Interviewer: The target is the methylene-tetrahydrofolate reductase C-terminal-like domain-containing protein.

Target sequence: MIVTTPKPLDEVLDLIAPYSNILIVGCDGCTTPPRGLREAKTLSQLLELGGKLRNKEFAFEVTTTTKQCDVYLTASTLKPQMSRATAVLSLACGAGVQTIAGIFPEIPVFPAQNTHFIGTEEREGGTLEQRCAACGDCLLGETGGICPVTRCTKGLLNGPCGGSKEGKCEVDDEKDCAWNLIYERLEEQGKLVLLKVYRPARDYQKSGWRITT

Starting binder sequence: MKELLEMFFEMIVKLLKIIKNSDTAEDMIYMYADWFNSEILKLIKKAVKSKKDLKKAKKRLKEILDFVDEDPSEEELKKIVRKHLLKMFGIN

Co-folded model of the target and the binder:
């Protein structure tokens, strides 16, 4: 899931203040919390109310996109709806915002959210945690499905720093030691031999910026 | 004054309807509700001339929010919001 948080309402109102006819666009993609048509409609109501406090009247239209980071799907959805809009407010992640801006270069496109990380929802705590760094060289098969890149505060690739206390990280005592978790998982799987694998320094060029398929 | 009061009534009722009836965007709604409460208090500060009256207005806003947690009907909500707003501005 792409983890996002809302921008402060006064920041959004400041961004859109020069414009009156605004298209608010949701995304039915991988964002969490969900930011589809219903969330875009709710945002339009809140912004209408906030606009009145600032003596500003907005004319909102609301829609959503199946996957806003897909240029063809987004263009197909939005081109018929752009005739009255003077600005766009997007509820997607940063990739979706950039996609709309690329399709309609003459129209300003504003983010309604801040994009944080690729993560999971911890339902018992109501907490969203980073789990993937998009490193381009996934090593989860060597570590029992526990990522040392994101879950070790020091980013160690070849075992613990030795500083854990009661299974917690010495740098951040709210975090479990990733290498304690990896050891326990590999022991449970009968795969402790994988701890002998040497992992060289990460080559972040493998993440890349362009991949041809 | 009356125009300002009617604007507050409309805004508070609409905000509380969004909070009560929304089954989505809870994080956005809670974050923005705090912003709206702050802005409403700023407007009340302009309308109220004493610190004693401001403390009473803050208490009445909290009572309205606590009443929303009791899951009132829309008609009950409008009645309570109107009653508290009239008292905040000293209008009977």
């Amino acid at each position: 899931m792409i983890v996002t948080t809302p921008k402060p309402l006064d920041e959004v109102l400041d961004l859109i203040a020069p414009y009156s006819n605004i298209l608010i666009v949701g995304c039915d993609g991988c964002t969490t919390p969900p930011r589809g048509l219903r969330e875009a409609k709710t945002l339009s109501q809140l912004l209408e109310l906030g606009g009145k406090l600032r003596n500003k009247e907005f004319a909102f239209e609301v829609t959503t996109t199946t996957k806003q980071c897909d240029v063809y799907l987004t263009a197909s959805t939005l081109k018929p709806q752009m005739s009255r809009a003077t600005a766009v407010l997007s509820l997607a992640c940063g990739a979706g915002v950039q996609t709309i801006a690329g399709i309609f270069p003459e129209i300003p496109v504003f983010p309604a959210q801040n994009t944080h990380f690729i993560g999971t929802e911890e339902r018992e705590g109501g907490t969203l945690e980073q789990r993937c760094a998009a490193c381009g060289d996934c090593l989860l098969g060597e570590t029992g499905g526990i990522c040392p890149v994101t879950r070790c505060t020091k980013g160690l690739l070849n075992g613990p720093c030795g500083g854990s206390k009661e299974g917690k990280c010495e740098v951040d005592d709210e975090k479990d030691c990733a290498w304690n978790l990896i050891y326990e998982r590999l022991e449970e799987q009968g795969k402790l031999v994988l701890l002998k694998v040497y992992r060289p320094a990460r080559d972040y060029q493998k993440s890349g910026w362009r991949i041809t398929t | 004054m009356k125009e300002l009061l009617e604007m507050f009534f409309e805004m508070i009722v609409k905000l509380l309807k969004i909070i009560k009836n929304s089954d989505t965007a809870e994080d956005m709604i809670y974050m923005y509700a705090d912003w709206f409460n702050s802005e409403i208090l700023k407007l009340i500060k302009k309308a109220v001339k004493s610190k004693k009256d401001l403390k009473k207005a803050k208490k009445r806003l909290k009572e309205i929010l606590d009443f929303v947690d009791e899951d009132p009907s829309e008609e009950e909500l409008k009645k309570i919001v109107r009653k508290h707003l009239l008292k905040m501005f000293g209008i009977n």

Designer: All structures and binding effects here are computed rather than measured.

Interviewer: Is predicted binding enhanced by the binder variant T24S+N37V+E74L?

Designer: Yes, greatly, and it becomes the current lead. Loop residue S24 keeps threonine's hydrogen bond to target E39 but no longer rests against target R38. Positions 37 and 74 have no stable target contact before or after. Binder I40 picks up target L53, while other packing is lost. The contacts don't explain so large a gain, and no single substitution can take the credit.

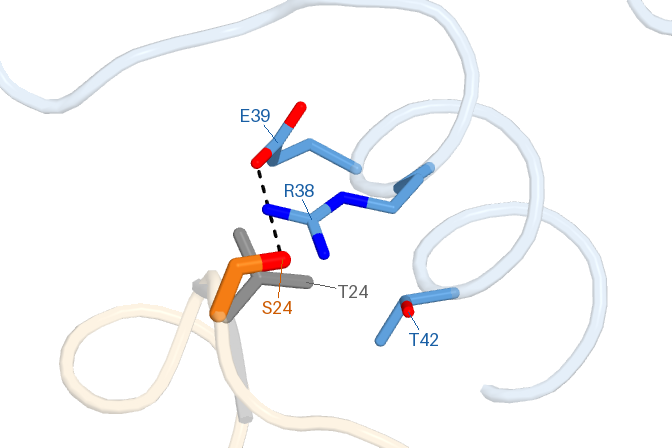
T24S beside target R38, E39 and T42, with the old side chain gray, the new one orange and target residues blue. In every panel, a dashed line is a polar contact in that particular model; a bond that most other predictions lack is treated as absent in the text.

Interviewer: What is the predicted net effect of adding E6D to the current lead?

Designer: Essentially none, so E6 stays. Neither acid makes lasting target contact from this spot in the first helix, which probably explains why the shorter one is tolerated.

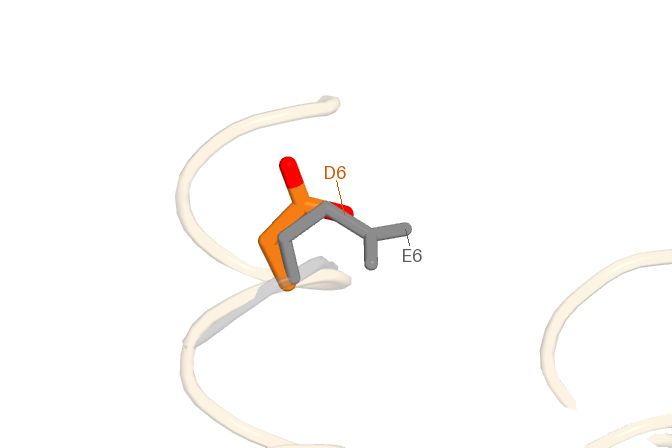
E6D, with no target residue near enough to draw.

Interviewer: Quick check on the prediction for I29F+F36I+E39L: gain, loss, or wash?

Designer: A large loss. All three lie in the binder's second helix. Position 29 loses target T42. F36 lies against target L9, L46, L49, G50 and L53, whereas isoleucine only grazes L46. The binder's new L39 reaches part of that patch, but the pose shifts and the loop's polar links to target R38 and E39 disappear. Blame can't be divided among the three.

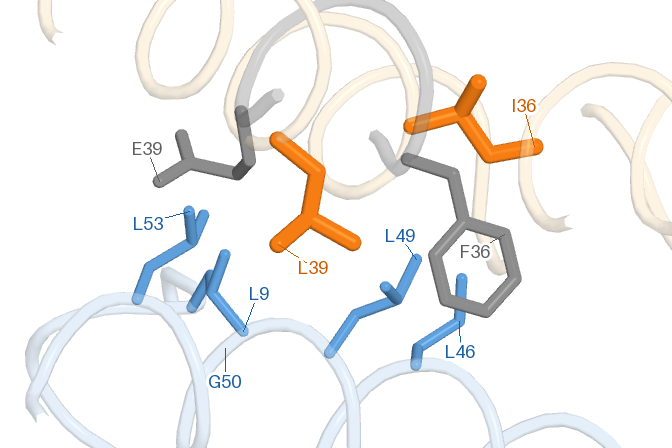
F36I and E39L near target L9, L46, L49 and L53, with the lead overlaid on the variant's pose.

Interviewer: Does K14T+L15E+D23Y enhance modelled binding?

Designer: No, it is sharply diminished. In the lead, first-helix K14 and L15 both cover target L49, and loop residue D23 forms a salt bridge with target R38. The variant docks differently: T14 loses contact, E15 pairs with target R38, and Y23 hydrogen-bonds to target R38 and E39. Those new bonds may be poor compensation for losing hydrophobic cover on L49.

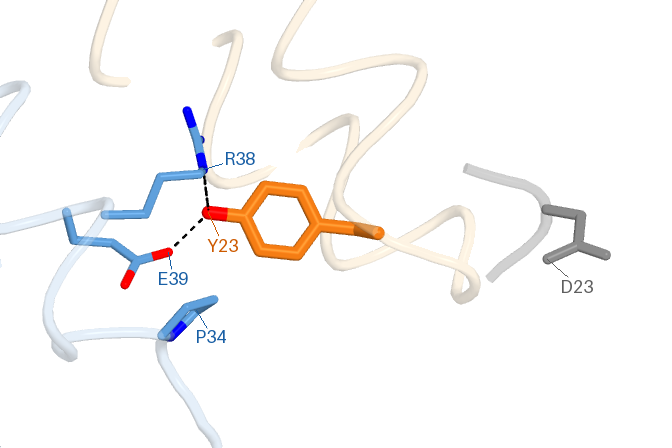
D23Y near target P34, R38 and E39, with the lead overlaid on the variant's pose.

Interviewer: What net effect is expected from D23A+S24N+F36P?

Designer: A large net loss, again in a different pose. The binder loop gives up its salt bridge to target R38 and its hydrogen bond to target E39. P36 merely brushes target T42 and L46. Proline also lacks the backbone NH that a helix needs, so it may distort the second helix, though its effect isn't isolated here.

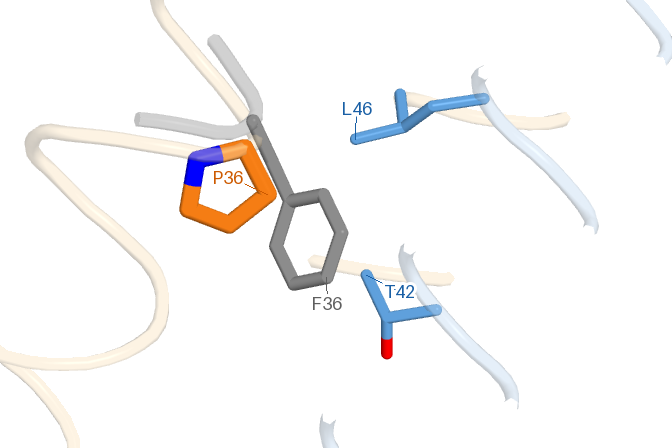
F36P near target T42 and L46, with the lead overlaid on the variant's pose.

Interviewer: And I18M: predicted gain, loss, or wash?

Designer: Loss. From the first helix, methionine meets target Q45 and L46 just as isoleucine does, so the contacts offer little explanation. Perhaps the stiffer, branched isoleucine fits better, since methionine has more flexibility to give up on binding.

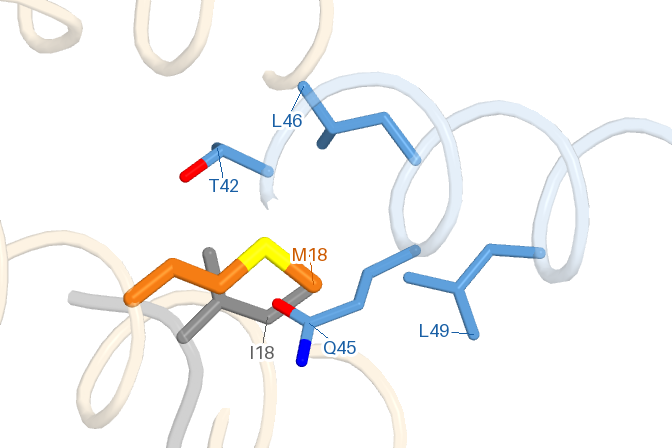
I18M beside target T42, Q45, L46 and L49.

Interviewer: Is D27R expected to enhance binding?

Designer: No, to diminish it greatly. D27, early in the second helix, forms a salt bridge with target R35. Arginine instead lies against target G126, and binder S24 and A25 lose target E39. Placing a positive charge near R35 probably both removes an attraction and unsettles the neighboring loop.

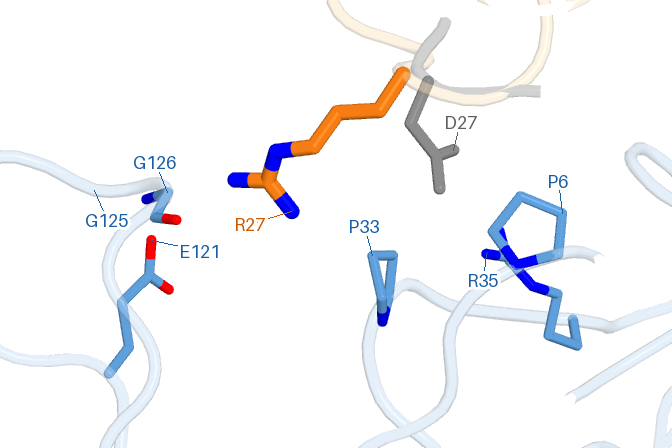
D27R near target P6, R35 and G126.

Interviewer: What is the computed net effect of D23N+Y32F+F36H?

Designer: A large net loss. In the lead, second-helix Y32 sits against target P6, L9 and L46 and hydrogen-bonds to the backbone of target K7. The binder now docks differently, with F32 on target E39 and T42, H36 on target T42 and L46, and N23 lacking the bridge to target R38. The missing hydroxyl, the more polar ring and the lost charge could each contribute.

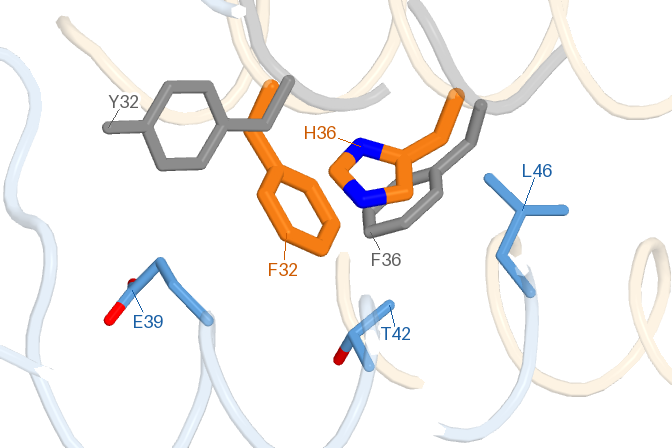
Y32F and F36H near target E39, T42 and L46, with the lead overlaid on the variant's pose.

Interviewer: Quick check on F36L: does the prediction show a gain, loss, or wash?

Designer: Gain, and this is now the current lead. Leucine keeps target L9 and L49 but drops L46, G50 and L53. Meanwhile binder K14 leaves the like-charged target K52 to meet target Q45 and form a salt bridge with target E48, and binder Y32 regains target P8. A smaller, helix-friendly hydrophobic residue may let the surrounding side chains settle better, even while touching less itself.

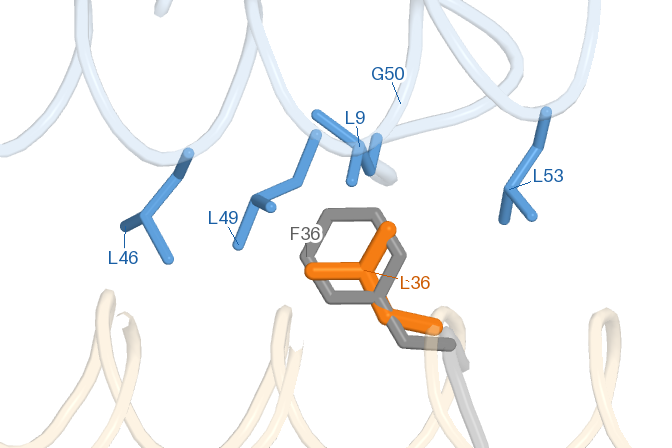
F36L beside target L9, L46, L49, G50 and L53.

Interviewer: Does L15R enhance predicted binding?

Designer: No, it is greatly diminished. L15 rests on target L49, but with arginine there is no reliable placement of the binder, so I can't describe new contacts. A charge is probably hard to accommodate against that nonpolar surface.

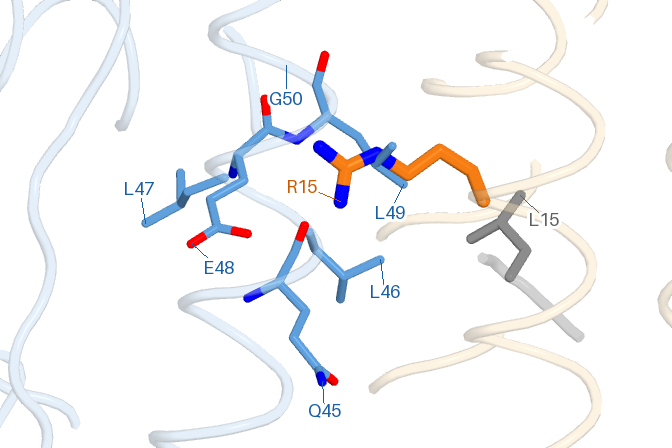
L15R near target Q45, L46 and L49, with the variant overlaid on the lead's pose.

Interviewer: What net effect does S24K have on modelled binding?

Designer: A net loss. Serine hydrogen-bonds to target E39. Lysine could in principle pair with that acid, yet it only skims target R38, and binder K14 loses its bridge to target E48. This loop position seems to suit a short hydrogen-bond donor better than a long charged one.

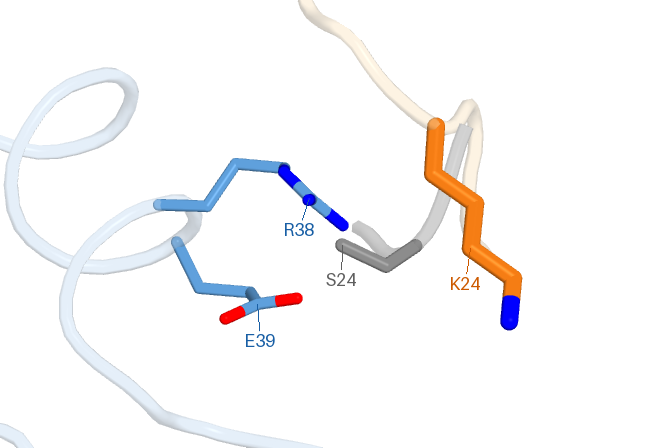
S24K beside target R38 and E39.

Interviewer: For L36R, is the forecast a gain, loss, or wash?

Designer: A large loss. Arginine abandons target L9 and L49, lying against target L53 and close to the positive target R54. Binder K14's salt bridge goes too. Lost hydrophobic packing plus charge repulsion is the likely cause.

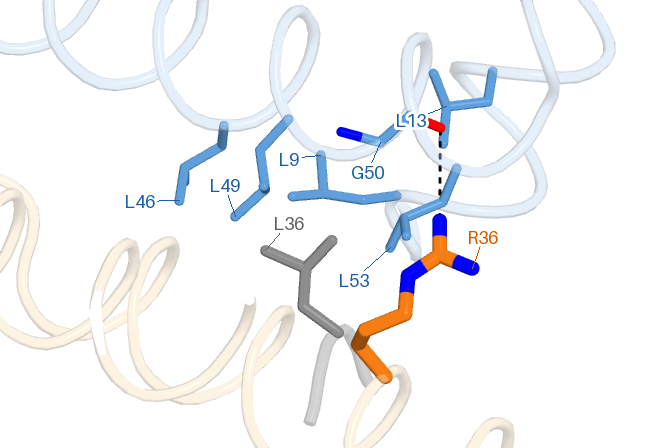
L36R near target L9, L46, L49 and L53.

Interviewer: Is computed binding enhanced by S24D?

Designer: No, diminished. The hydrogen bond to target E39 gives way to two negative charges close together, and binder K14 again loses target E48. Since both charges fare worse than serine here, a small neutral hydroxyl looks the better match.

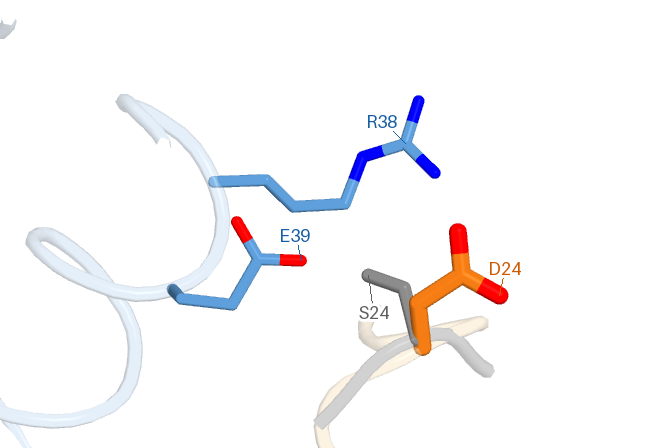
S24D beside target R38 and E39.

Interviewer: What is the expected net effect of M7Y+M28R+Y32F?

Designer: A large net loss, with a different pose. Binder M7 hardly reaches target L53, while Y7 meets target Q45 and L49. Position 28 exchanges packing on target P6, T42 and L43 for contact with target P34 and a salt bridge to target E121. F32 moves to target R38, E39 and T42, without the bond to the target's K7 backbone. Both variants containing Y32F change pose, which hints that the hydroxyl matters, but each has other substitutions.

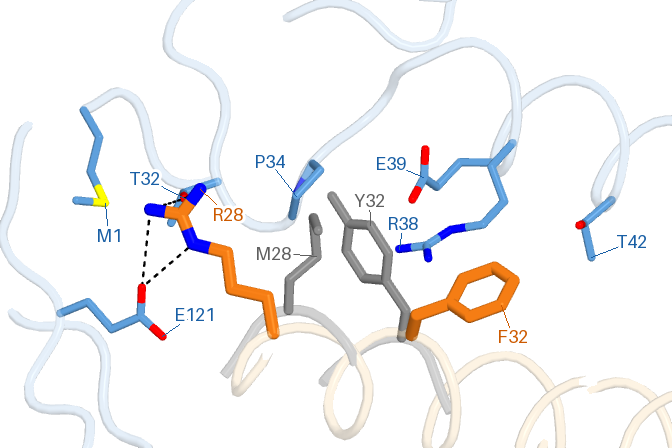
Y32F and M28R near target P34, R38, E39, T42 and E121, with the lead overlaid on the variant's pose.

Interviewer: Quick check on I40F: predicted gain, loss, or wash?

Designer: Wash, so I40 stays. Either side chain reaches target L53 from the second helix. Binder W35 gains that leucine as binder M11 loses it. Binder K14 also loses its salt bridge with no clear penalty, so that bridge alone is unlikely to explain the earlier results.

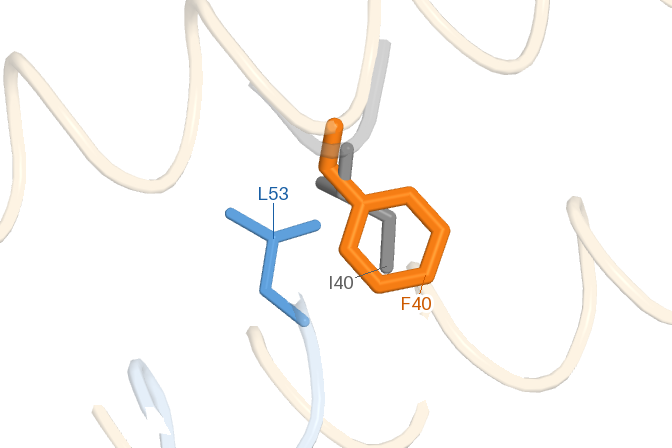
I40F beside target L53.

Interviewer: Which design comes out best overall?

Designer: The one carrying T24S+F36L+N37V+E74L. It has a confidently modelled interface and is predicted to bind far better than the starting binder.

Final binder sequence: MKELLEMFFEMIVKLLKIIKNSDSAEDMIYMYADWLVSEILKLIKKAVKSKKDLKKAKKRLKEILDFVDEDPSLEELKKIVRKHLLKMFGIN

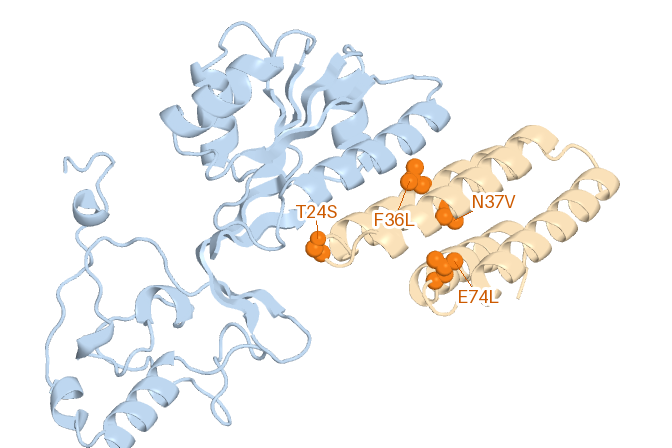
The final complex, with the target pale blue, the binder pale orange and side chains that differ from the start as orange spheres.

Interviewer: What does this target want from a binder?

Designer: The predictions favor two helices covering the hydrophobic surface around target L9, L43, L46, L49 and L53. On the binder's first helix, that means nonpolar M11, L15 and I18, with isoleucine preferred to methionine at 18. On the second, it means leucine over phenylalanine at 36, with either isoleucine or phenylalanine at 40. Binder M28, I29, M31 and W35 extend the packing, though none is tested alone.

Among polar contacts, they favor a small hydroxyl at binder position 24 for target E39 and an acid at 27 for target R35. More tentatively, they favor tyrosine at 32 for the target's K7 backbone. Binder K14's pairing with target E48 appears optional.

They argue against arginine at binder positions 15, 27 and 36, against lysine or aspartate at 24, and against combinations that pull the binder off this surface, even when new hydrogen bonds or salt bridges form elsewhere.